# Designing a minibinder for ribosomal protein eL31

How can a small helical protein grip a surface that is part strand and part helix? Strand edges offer backbone groups that need well-placed hydrogen-bond partners, while the helices here mix charged side chains with greasy ones. The target is large ribosomal subunit protein eL31 from Thermocladium, possibly just one domain of it, and the binder has 78 residues. All structures and outcomes here are computed predictions, untested by experiment.

Target: MSEQQEKKTVNEITMNVNLRRTREVSRTKRTPYAIRMLKSLASRHLHVDADKVGISQSLNEAVWSRGIQKPPRKIKVKLIKYEDGSALIDLAAEQ

Starting binder: NAYLEHILENYQFFLEFKRETPKRLAKLEAKGKPKSKADEDEADEIENDLNFLRQNEYYYHQQLQYYLEMKALLAAQQ

Computed backbone of the complex, before any changes:
């Protein structure tokens, strides 16, 4: 397969993330804050620039599913680092 | 090559978290009393790092094995 647009994975981490710190910000900023937390975690654990971290559609839907004020308190994610230094956060299957 | 360098770097980061996280937990627990906001943030980070260690230990073991196999191949050429 000669698909040069497919990125090669160089690291893949699965973890449960505690998002309870979102309760420390105003209610209208909680879900955006949860996204920033996830990107910061990915940047730290994958050693990538936070600006190069993407969020999958399924993860974004899970985090926003109950609106801007009610992000999940915990979420299981997959952190994927690509060879070009970019990364993706995806929703992990439960269990 | 660049891929092997990523594997080694990733493994080194994992070892660092494995070595340092118990120390960070011990320091936090030594405080004992109701914690400041910074201490609560540290507790959440420690919980996330413990989850990281537990859930990814097998993956990083596999990465180390691959690295060692490639190193052995290079040594066998000499």
């Amino acid at each position: 397969m000669s698909e040069q647009q497919e990125k090669k994975t160089v690291n893949e981490i699965t973890m449960n993330v505690n998002l309870r710190r979102t309760r420390e910000v105003s209610r209208t900023k909680r879900t955006p804050y949860a996204i920033r937390m996830l990107k910061s975690l990915a940047s730290r654990h994958l050693h990538v620039d936070a600006d190069k971290v993407g969020i999958s559609q399924s993860l974004n839907e899970a985090v926003w599913s109950r609106g801007i004020q009610k992000p999940p308190r915990k979420i299981k994610v997959k952190l994927i680092k690509y060879e070009d230094g970019s990364a993706l956060i995806d929703l992990a299957a439960e269990q | 090559n660049a891929y092997l360098e990523h594997i080694l770097e990733n493994y080194q980061f994992f070892l660092e978290f494995k070595r340092e996280t118990p120390k960070r937990l011990a320091k936090l627990e030594a405080k004992g009393k109701p914690k400041s906001k910074a201490d609560e943030d540290e507790a959440d980070e420690i919980e996330n790092d413990l989850n990281f260690l537990r859930q990814n230990e097998y993956y990083y073991h596999q990465q180390l094995q691959y690295y060692l196999e490639m190193k052995a191949l290079l040594a066998a050429q000499q």

Substitutions are always in the binder. Each candidate is built from the best design so far and compared with it.

## Candidate 1

Q: With Asp49 to Glu and Tyr60 to Ser, is predicted binding up, down or flat?

A: Down, sharply. On the binder's second helix, Asp49 pairs with target Arg44 and hydrogen-bonds to target His45, while Tyr60 hydrogen-bonds to target Asn11. Glutamate keeps the charge but reaches farther, and serine is much shorter than tyrosine. The candidate cannot be placed reliably, and either substitution could be responsible.

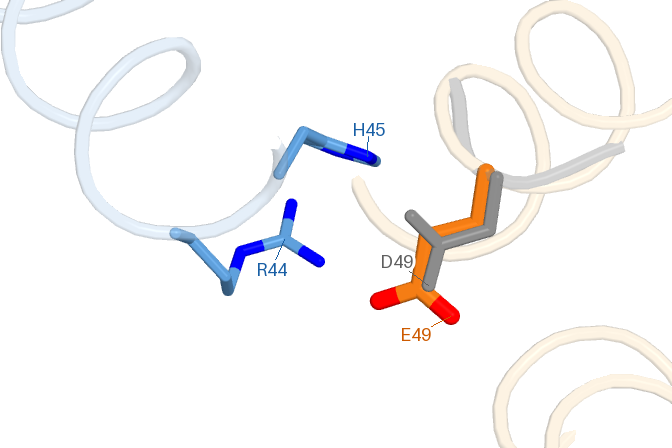
Asp49 to Glu near target Arg44 and His45, overlaid on the earlier pose, with the old side chain gray, the new one orange and target residues blue. These views use one predicted model apiece and draw its polar contacts as dashes; the description keeps to bonds found in a majority of the models.

## Candidate 2

Q: Does Tyr60 to Gly make this a weaker binder in the model?

A: Yes, weaker, and its position becomes uncertain. Glycine has no side chain to reach target Asn11 and also tends to destabilize helices, so either effect may contribute.

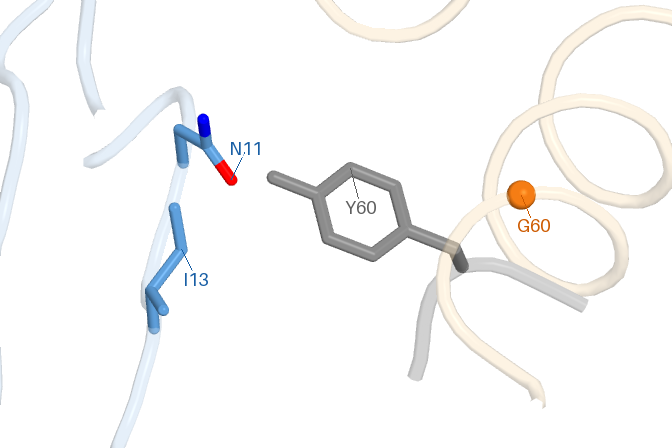
Tyr60 to Gly, with target Asn11 and Ile13.

## Candidate 3

Q: If the binder carried Asn48 to Arg and Asp49 to Asn, would predicted binding get stronger?

A: No, it would weaken, with no dependable binding geometry. Asn48 hydrogen-bonds to the backbone of target Asn18. Arginine brings bulk and positive charge to an arginine-rich surface, and neutralizing Asp49 rules out its salt bridge to target Arg44. The two effects cannot be separated.

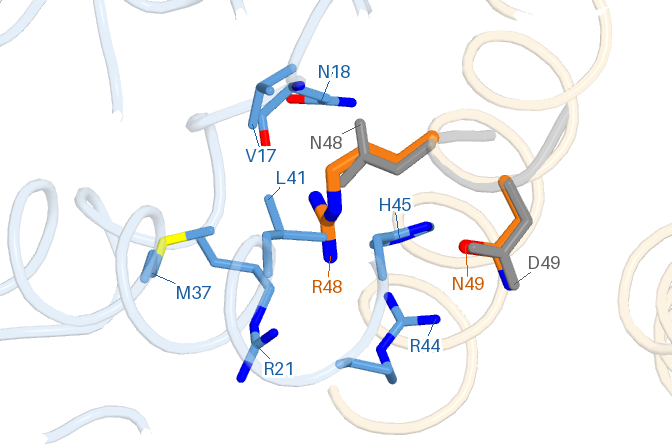
Asn48 to Arg and Asp49 to Asn, overlaid on the earlier pose, near target Asn18, Arg44 and His45.

## Candidate 4

Q: Up, down or flat: what does Phe13 to Ala do to computed binding?

A: Down. Phe13, on the binder's first helix, rests against target His47 in a loop. Alanine's methyl group probably cannot cover that histidine, and the model settles on no clear arrangement.

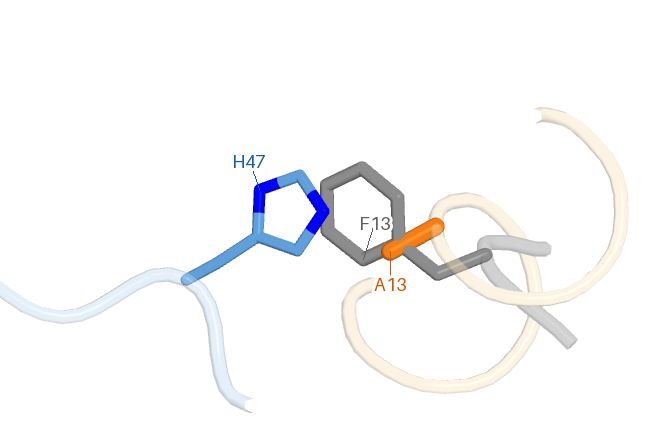
Phe13 to Ala, with target His47.

## Candidate 5

Q: Is Glu45 to Tyr expected to weaken binding?

A: No, it is about equivalent. This second-helix position trades a salt bridge with target Arg21 for packing against target Ser40 and Leu41. Binder Glu40 picks up a bridge to Arg21, and the gains and losses appear to cancel. The starting binder remains the best design so far.

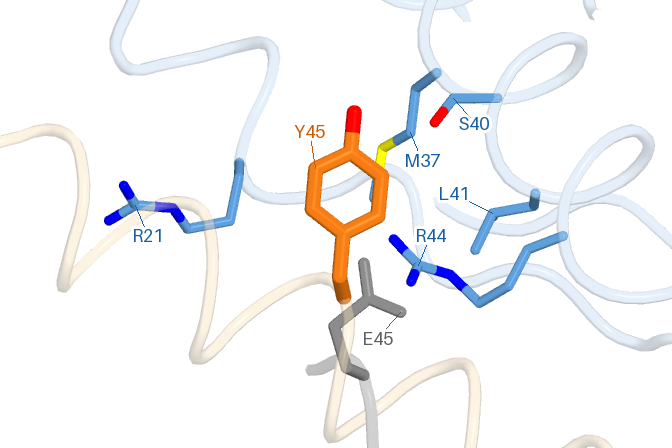
Glu45 to Tyr, with target Arg21, Ser40, Leu41 and Arg44.

## Candidate 6

Q: Would Asn10 to Thr with Asn51 to Gln strengthen modelled binding?

A: No, it would weaken. Both asparagines hydrogen-bond to target strand backbone, Asn10 at Val10 and Asn51 at Asn16. Such bonds depend on reach, which both substitutions alter. With no trustworthy model of the complex, neither can be singled out.

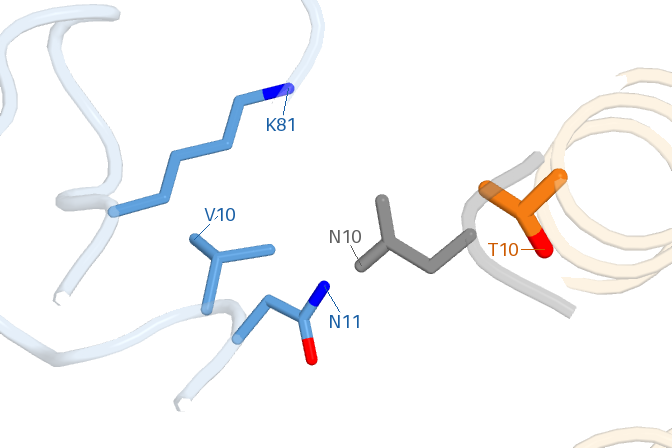
Asn10 to Thr, with target Val10, Asn11 and Lys81.

## Candidate 7

Q: With Tyr3 to Phe and Phe13 to Tyr, does predicted binding go up, go down or stay flat?

A: Up, by a wide margin. Phe3, near the start of the first helix, keeps the contact with target Val10 and adds one with target Lys8. Tyr13 still lies against target His47, and now hydrogen-bonds to the backbone of target Arg44. Shedding a hydroxyl may suit the first site and gaining one the second, but the credit belongs to the pair. Both are carried forward.

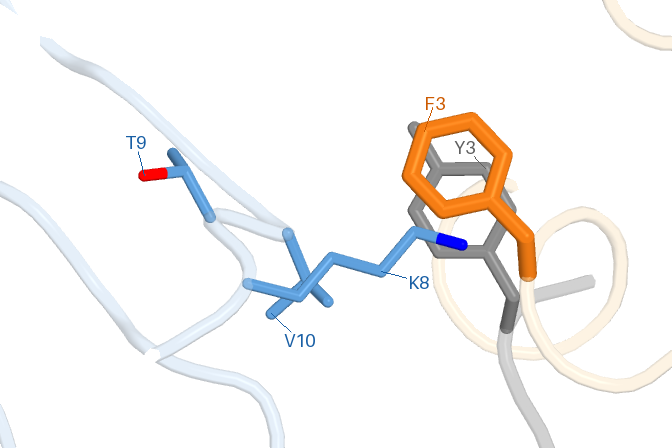
Tyr3 to Phe, with target Lys8, Thr9 and Val10.

## Candidate 8

Q: Do Tyr13 to Leu and Asp44 to Asn give a weaker predicted binder?

A: Yes, much weaker, and no convincing complex emerges. Leucine lacks the ring and hydroxyl that meet target His47 and Arg44. On the second helix, asparagine cannot keep Asp44's salt bridge with target Arg20. Either loss could matter.

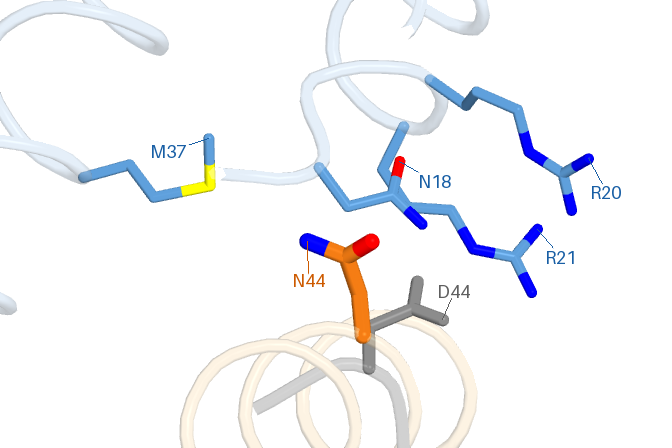
Asp44 to Asn, with target Asn18, Arg20, Arg21 and Met37.

## Candidate 9

Q: If the binder carried Phe17 to Leu, would computed binding get stronger?

A: No, it would weaken greatly. Phe17, a helical turn beyond Tyr13, packs against target Arg44 and His45. Leucine reaches only Arg44, and binder Phe3 and Glu45 also lose contacts. Hydrophobicity alone seems insufficient where a broad, flat ring spans both target residues.

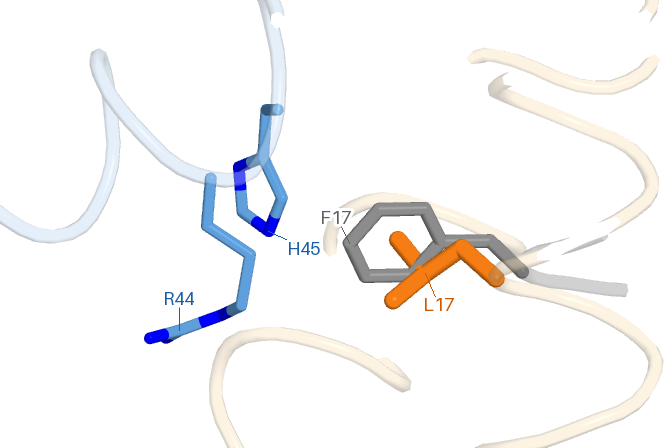
Phe17 to Leu, with target Arg44 and His45.

## Candidate 10

Q: Is modelled binding up, down or flat after Asn48 to Leu?

A: Far down, with the binder's placement in doubt. Asn48 nestles against target Val17, Asn18 and Leu41 while bonding to the Asn18 backbone. Leucine is similar in size but cannot hydrogen-bond through its side chain, which suggests that the amide matters.

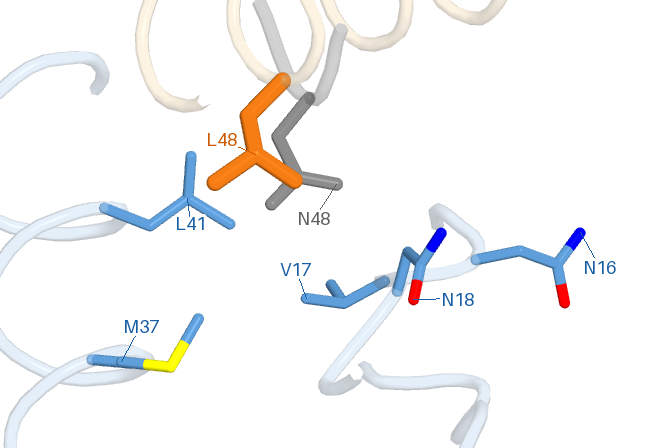
Asn48 to Leu, with target Val17, Asn18 and Leu41.

## Candidate 11

Q: Are Glu47 to Arg and Asp49 to Arg predicted to weaken binding?

A: Yes, severely. Glu47 hydrogen-bonds to target Asn18 and pairs with target Arg20, while Asp49 pairs with target Arg44. Reversing both charges probably turns attraction into repulsion, although there is no reliable structure to confirm this or apportion the effect.

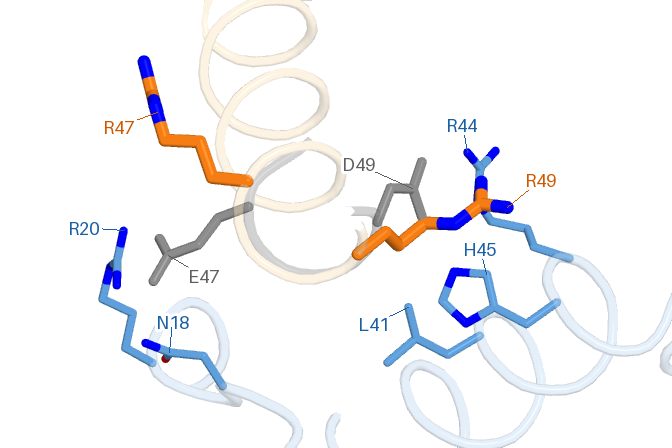
Glu47 to Arg and Asp49 to Arg, overlaid on the earlier pose, near target Asn18, Arg20, Arg44 and His45.

## Candidate 12

Q: Would Asn10 to Gln with Tyr13 to Arg make predicted binding stronger?

A: No, it would be far weaker. Gln10 gives up the backbone bond to target Val10 and bonds to target Lys81 instead. Arg13 keeps tyrosine's contacts with target His47 and the Arg44 backbone, but adds positive charge nearby. The lost bond or the added charge may be responsible; similar contacts need not be equally favorable.

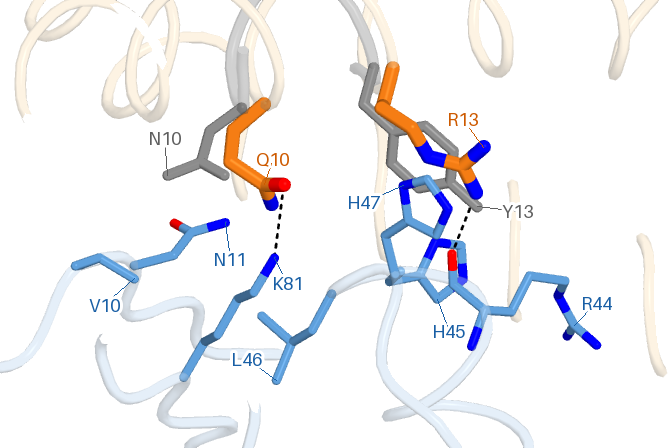
Asn10 to Gln and Tyr13 to Arg, with target Val10, Arg44, His47 and Lys81.

## Candidate 13

Q: Up, down or flat: how does Gln55 to Glu affect expected binding?

A: Down. On the second helix, Glu55 retains glutamine's packing on target Met15 and Asn16 and its bond to the Asn16 backbone, and even adds a hydrogen bond to Asn16. The contacts do not explain the decline, though partly burying a charge could be costly.

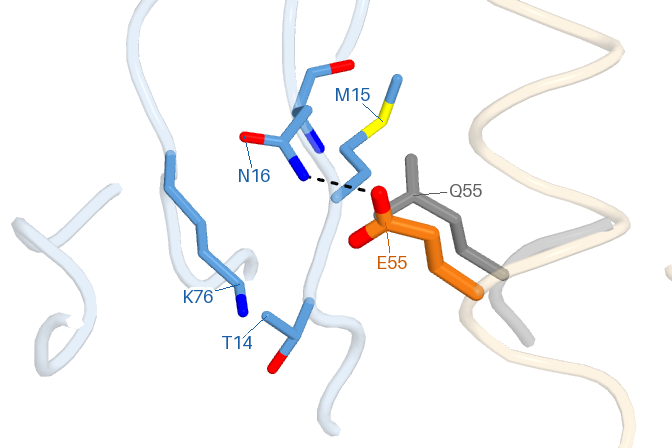
Gln55 to Glu, with target Thr14, Met15, Asn16 and Lys76.

## Candidate 14

Q: Do His6 to Met and Glu45 to Trp leave the binder weaker in the prediction?

A: Not weaker; stronger, in fact. On the first helix, Met6 keeps histidine's contact with target Val10 and also reaches target Glu83. Glu45, by now paired with target Arg44, gives way to a ring that packs on Arg44 and target Leu41. Extra nonpolar contact may help at either site. Both substitutions join the best design so far.

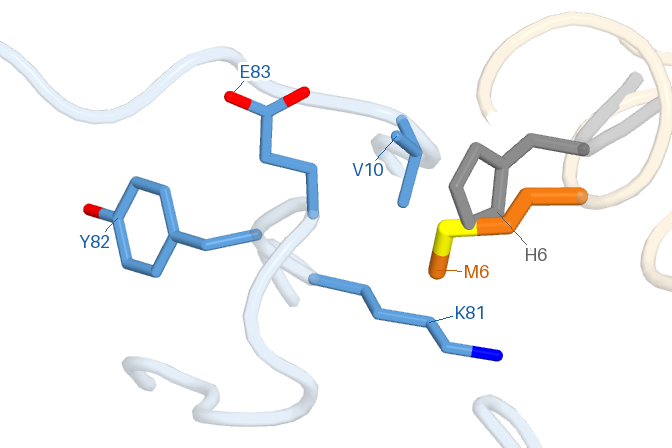
His6 to Met, with target Val10, Lys81, Tyr82 and Glu83.

## Candidate 15

Q: If the binder carried Trp45 to Leu, would modelled binding get stronger?

A: Yes, it would. Leucine stays against target Arg44 but loses target Leu41, and some like charges draw closer elsewhere, so the contacts offer no clear explanation. Since tyrosine here made little difference, a large ring seems unnecessary and a compact side chain may fit better. Leu45 is carried forward.

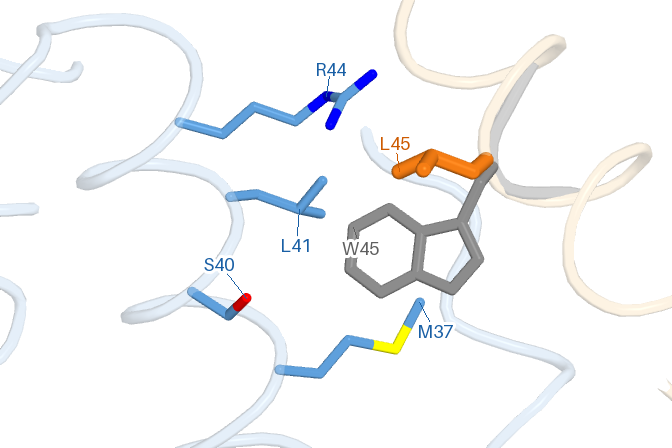
Trp45 to Leu, with target Met37, Ser40, Leu41 and Arg44.

## Candidate 16

Q: With Phe3 to Glu, is computed binding up, down or flat?

A: Down, steeply. In the best design so far, Phe3 packs against target Lys8, Val10 and Glu83. Glutamate replaces all this with a salt bridge to Lys8. An exposed ion pair competes with water and probably cannot make up for the lost packing.

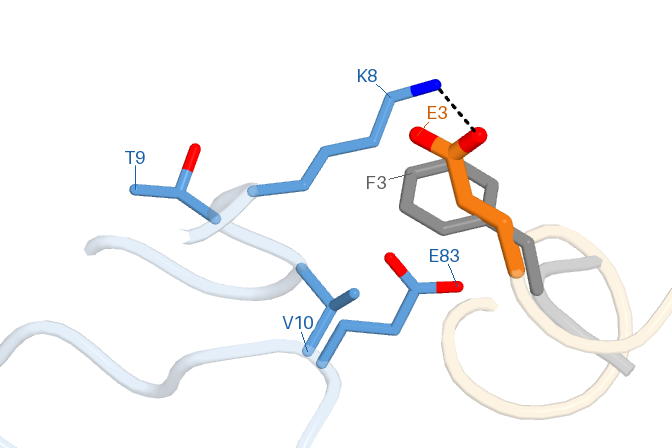
Phe3 to Glu, with target Lys8, Thr9, Val10 and Glu83.

## Candidate 17

Q: Would Tyr13 to Ser with Asn51 to Tyr weaken predicted binding?

A: Yes, greatly, and the binder's position is left unresolved. Serine removes the ring lying against target His47, while tyrosine puts a bulky ring where Asn51 bonds to the backbone of target Asn16. Their separate contributions are unknown.

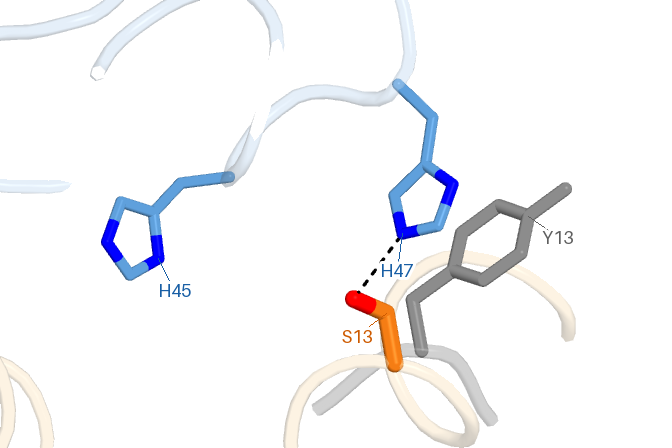
Tyr13 to Ser, with target His45 and His47.

## The resulting design

Candidate 15 is the best overall. It carries Tyr3 to Phe, His6 to Met, Phe13 to Tyr and Glu45 to Leu, and is predicted to bind far better than the starting binder, with a confidently modelled interface.

Final binder: NAFLEMILENYQYFLEFKRETPKRLAKLEAKGKPKSKADEDEADLIENDLNFLRQNEYYYHQQLQYYLEMKALLAAQQ

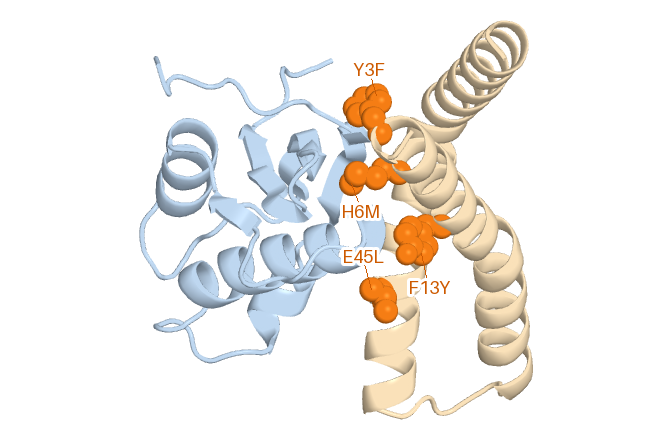
The whole final complex, with the target pale blue, the binder pale orange and side chains that differ from the start as orange spheres.

## What this target wants

On the binder's first helix, the predictions favor packing: Phe3 and Met6 around target Val10, and aromatic rings at 13 and 17 against target His47 and His45, respectively. Met6 and Tyr13 each arrived with another substitution, so their individual value is uncertain.

Along the target's strand, they favor neutral hydrogen-bonding side chains. Single substitutions support binder Asn48, Gln55 and Tyr60, while Asn10 and Asn51 have support only from paired changes. Binder Phe52, Asn56 and Tyr59 also line this strand but are untested.

Facing target Arg20, Arg21 and Arg44, the favored design keeps Asp44, Glu47 and Asp49, again varied only in pairs. Position 45 needs no acid and does best with leucine.

The predictions argue against shrinking the rings at 13, 17 and 60, replacing Asn48 with a greasy residue, adding positive charge near the target's arginines, and putting glutamate at 3 or 55, even when it offers a new polar contact.